Student: A leucine on one helix of the target, between an isoleucine and a tyrosine, is the landmark of this site. The target is a DUF4065 domain-containing protein from Aerococcus, possibly just one domain of it: MSMEEFASHVLSRAYKKEINITNLQLQKVMYYALKESVLENPALENIAKEIYTEPFQVWRYGPVVPEIYSKFSGFGASSLPTILYKEYDEYKDFNPKIDYLLEQNPFDLVNRSHQEDFWQKNPLNTNYSLEDVING

The binder is a nanobody, numbered sequentially along its chain, and starts as: QVQLVETGGGLVQAGGSLRLSCAASGNIISIDNAGWFRQAPGKQRELVAAILDDGSTKYADSVKGRFTISRDNTKGSVYLQMNSLKPEDTAVYYCAALISPPGRPPSVYWGRGTQVTVSS

How do they meet?

Tutor: The structures are computed, and every outcome reflects a predicted interface rather than a measured affinity. That leucine, target L84, lies against binder N33, F37 and V108. Binder CDR2 covers target I83, while binder D32 and D53 form salt bridges with target K86. CDR3 reaches target E4 and E5. Each mutant is compared with the parent, the best design so far.

Student: What does G35N do in CDR1?

Tutor: It ranks far lower. Binder G35 only grazes target L84, and with asparagine the complex has no reliable predicted pose. There may be no room for a side chain here.

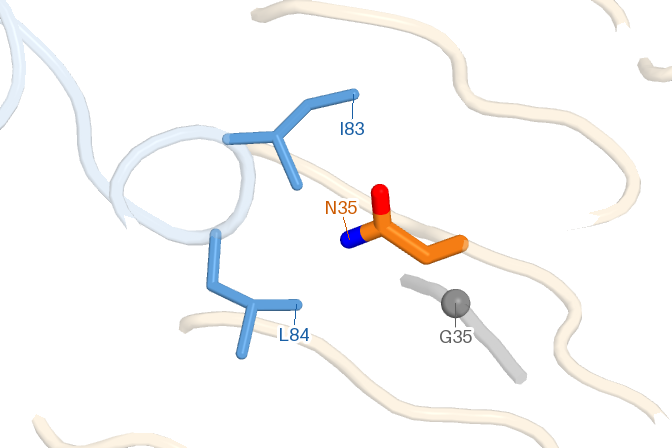
Binder edit G35N near target I83 and L84, with the old side chain gray, the new one orange and target residues blue. In every panel, a dashed line is a polar contact in that particular model; the text goes by what most predictions agree on, which may be fewer bonds.

Student: And A96N+S107I in CDR3?

Tutor: The predicted effect is negative. Binder N96 rests against target L84, which alanine only brushed, and I107 trades a faint touch on target K71 for faint ones on E4, E5 and Y88. Binder W110 loses target P81. A polar amide beside leucine and a hydrocarbon beside glutamates both look mismatched, but their effects cannot be separated.

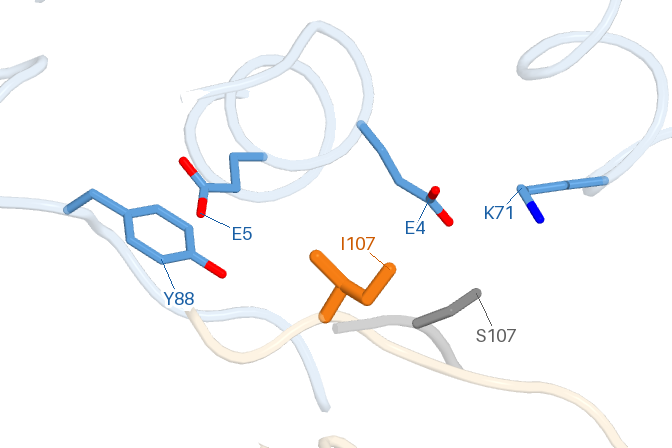
Binder edit S107I with target E4, E5, K71 and Y88.

Student: How about L98G?

Tutor: That ranks lower. Binder L98 in CDR3 lies against target K86, whereas glycine holds no lasting contact. Lysine has a long hydrocarbon stem, and covering it probably helps.

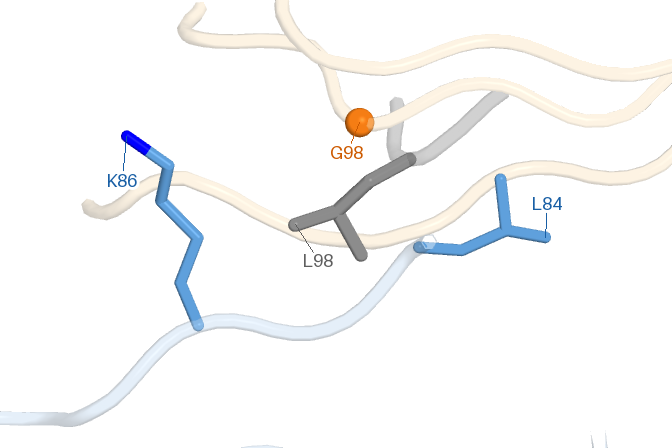
Binder edit L98G with target L84 and K86.

Student: What happens with S107R?

Tutor: It ranks higher and becomes the parent. Where serine skimmed target K71, arginine forms a salt bridge with target E4, so a long, positive side chain seems to suit this acidic spot. The framework contacts shift too, with binder F37 and Q44 settling against target F75.

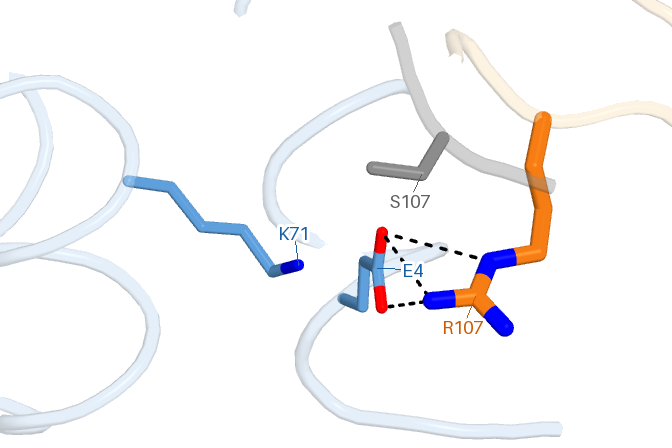
Binder edit S107R with target E4 and K71.

Student: And P106W, next door?

Tutor: The predicted effect is strongly negative. Binder residue 106 keeps its backbone hydrogen bond to target Y88, and the large ring adds no packing. Rigid bulk may be awkward here, though the contacts do not explain the size of the drop.

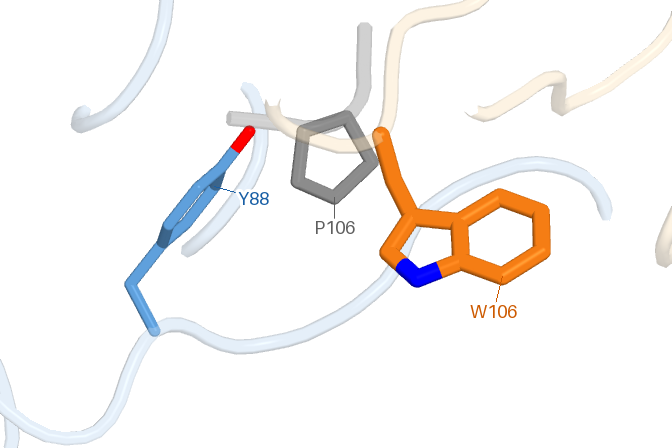
Binder edit P106W with target Y88.

Student: What about G35A?

Tutor: It ranks far below the parent. The new methyl presses on target L84, but binder D32 stops packing on target K86, and binder Q44 leaves target F75 and G76. Taken with G35N, this suggests that even a small side chain disturbs how the nanobody sits.

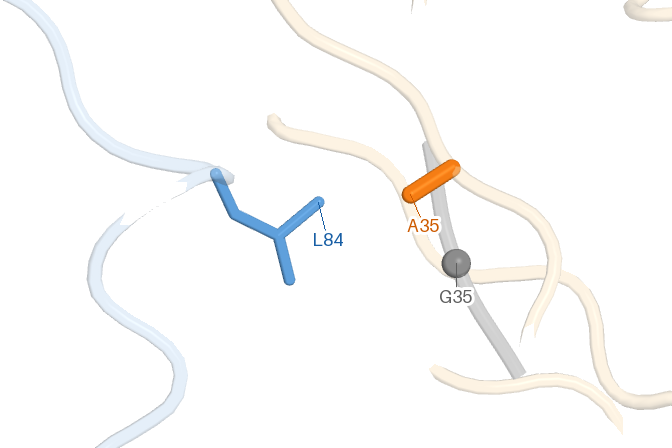
Binder edit G35A with target L84.

Student: How does N33Y fare?

Tutor: Much lower in the ranking. In the parent, binder N33 in CDR1 lies against target L84 and hydrogen-bonds to the backbone of I83 and L84. With tyrosine, no dependable pose emerges. The ring probably cannot fit where the compact amide reaches the main chain.

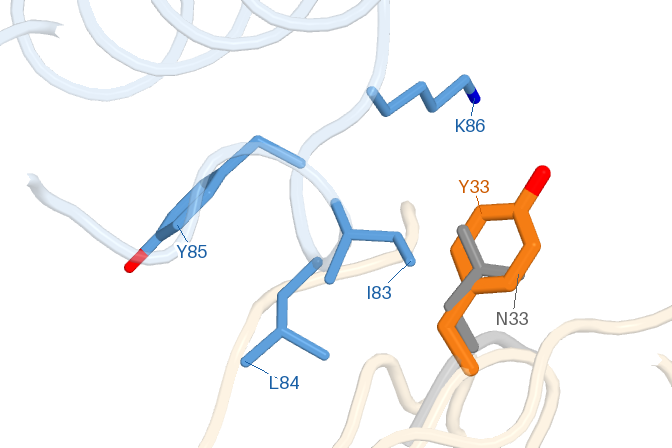
Binder edit N33Y with target I83, L84, Y85 and K86.

Student: And D53W+K58I in CDR2?

Tutor: The pair has a large negative predicted effect. Binder W53 gives up the salt bridge to target K86 and finds no stable replacement, while binder D32 stops packing on that lysine. Binder I58 leans on target I83, as K58 did. The lost charge pairing is the likelier cause, though neither edit appears alone.

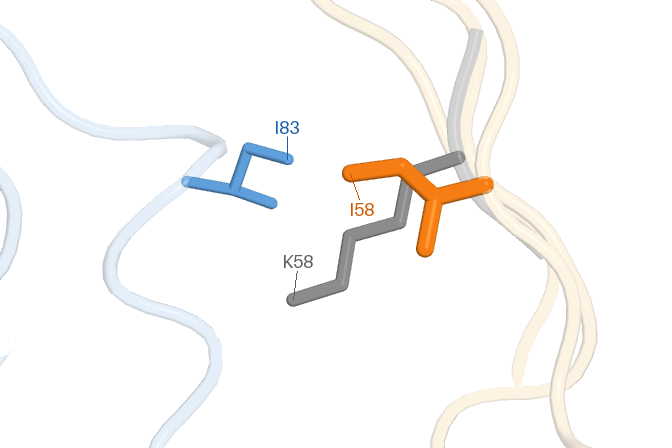
Binder edit K58I with target I83.

Student: What does P106M give?

Tutor: A positive predicted effect, so it joins S107R in the parent. Methionine retains the backbone hydrogen bond to target Y88 and adds packing against target K86 and Y88. Binder R107 also nestles against target E4. A flexible, unbranched chain can apparently settle where tryptophan cannot.

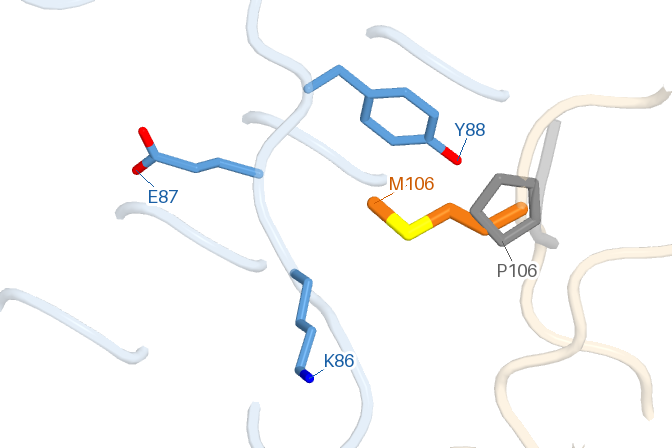
Binder edit P106M with target K86, E87 and Y88.

Student: And L52F?

Tutor: It ranks much lower. Either side chain at this CDR2 position rests on target I83, but with phenylalanine, binder N33 loses its hydrogen bond to the I83 backbone. The ring may crowd its surroundings, although that small contact change hardly accounts for the fall.

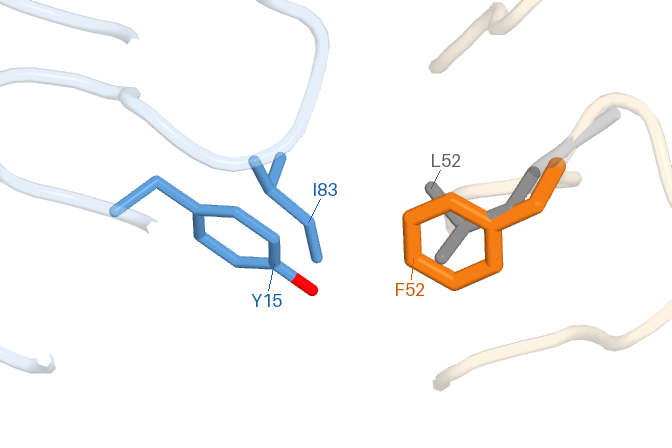
Binder edit L52F with target Y15 and I83.

Student: What comes of R107D?

Tutor: The predicted effect is sharply negative. Aspartate pairs with target K71, but the salt bridge and packing with target E4 disappear. Binder F37 also loses target F75, and binder R45 loses its backbone hydrogen bond to target G74. Salt bridges are not interchangeable, and an acid so near E4 is probably repelled.

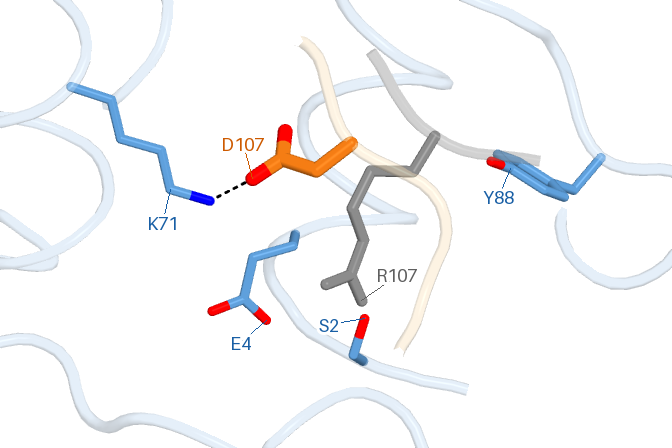
Binder edit R107D with target S2, E4, K71 and Y88.

Student: How about N33V+P105Y?

Tutor: That mutant ranks far lower. Binder V33 still touches target L84, but its side chain cannot hydrogen-bond to the target backbone. In CDR3, Y105 keeps proline's packing on target E5 and adds a hydrogen bond to target E90, while binder M106 slips off target Y88. Given N33Y, I suspect the missing amide, but either edit could contribute.

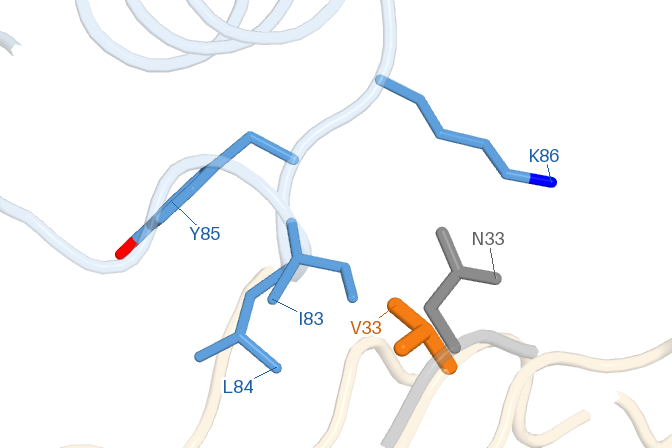
Binder edit N33V with target I83, L84, Y85 and K86.

Student: And P105R+R107K?

Tutor: It ranks higher, and both edits enter the parent. Proline only lay against target E5, whereas binder R105 packs on E5 and Y88 and forms salt bridges with E5 and E90. Binder K107 preserves the bridge to target E4, without arginine's packing. Added positive charge among these glutamates plausibly helps, but the credit belongs to the pair.

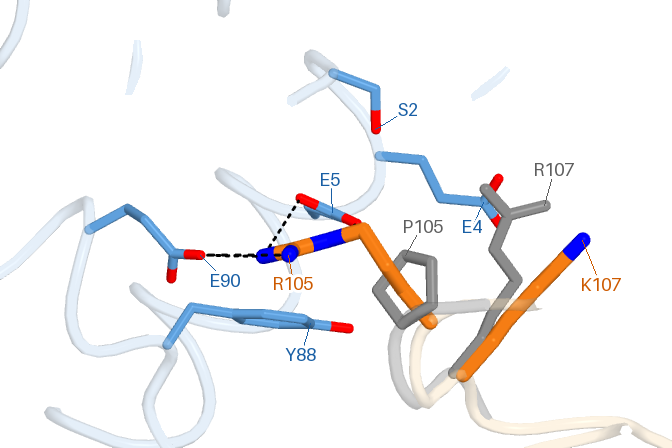
Binder edits P105R and R107K with target S2, E4, E5, Y88 and E90.

Student: What about L98Y+R105Q?

Tutor: The predicted effect is large and negative. Neutral Q105 merely brushes target E5 and Y88, and the salt bridges from that position vanish. Binder Y98 stays on target K86 and hydrogen-bonds to target Y88, but binder M106 stops packing on both. Lost charge, crowding by tyrosine, or both could be responsible.

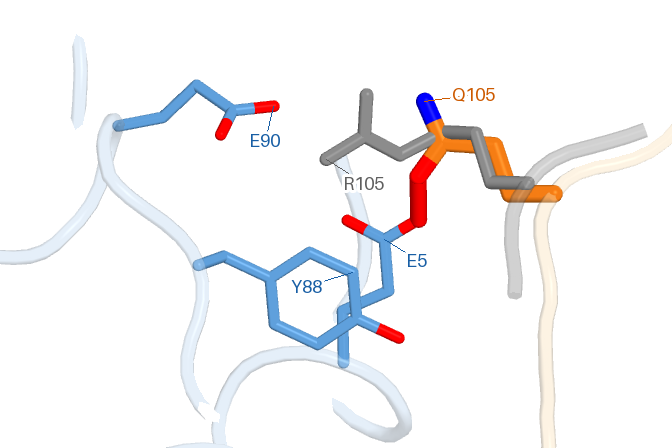
Binder edit R105Q with target E5, Y88 and E90.

Student: And L98M+V108A?

Tutor: This one ranks lower. Binder M98 keeps target K86 and adds Y85, while A108, also in CDR3, keeps target Y85 but no longer reaches L84 as valine did. Binder M106 loses its packing on target Y88. Uncovering the leucine may cost more than methionine returns, though the edits are not isolated.

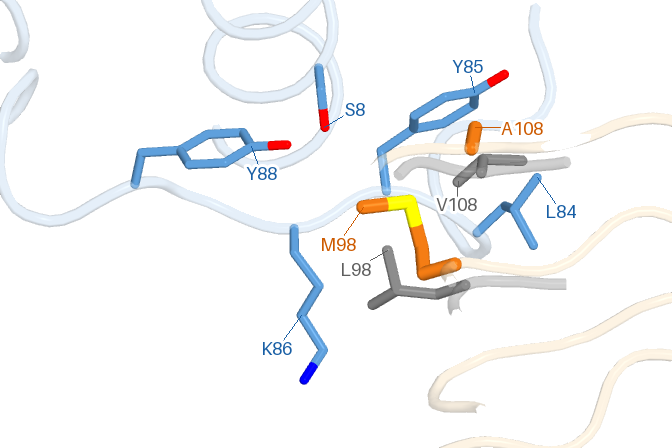
Binder edits L98M and V108A with target S8, L84, Y85, K86 and Y88.

Student: Which design is best overall?

Tutor: The one carrying P105R+P106M+S107K relative to the start. It ranks far higher than the starting nanobody, and its predicted interface is confident: QVQLVETGGGLVQAGGSLRLSCAASGNIISIDNAGWFRQAPGKQRELVAAILDDGSTKYADSVKGRFTISRDNTKGSVYLQMNSLKPEDTAVYYCAALISPPGRRMKVYWGRGTQVTVSS

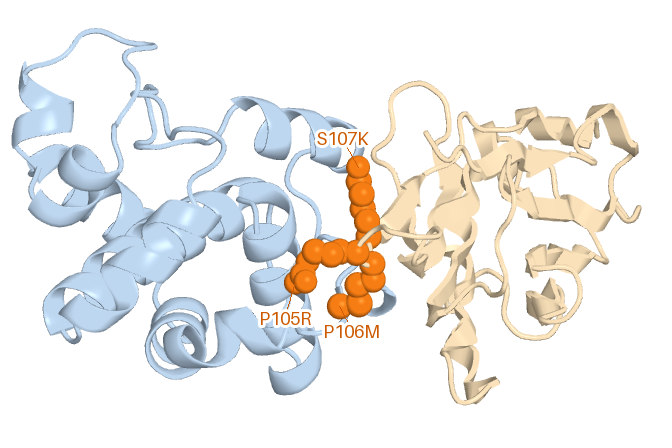
The whole final complex, with the target pale blue, the binder pale orange and side chains that differ from the start as orange spheres.

Student: So what does this target want from a binder?

Tutor: The predictions favor positive side chains at binder 105 and 107, facing target E4, E5 and E90, with a flexible methionine at 106 against target K86 and Y88. Around K86, they favor keeping binder D32 and D53 for charge and L98 for cover.

Along target I83 and L84, the preference is for a close fit, with glycine at binder 35, asparagine at 33 for backbone hydrogen bonding, leucine at 52 and probably valine at 108. Framework F37 and W110 cover target F75 and P81 in the model, though neither is varied.

The predictions argue against adding a side chain at binder 35, placing bulky rings at 33, 52 or 106, stripping the side chain from 98, or putting an acid at 107.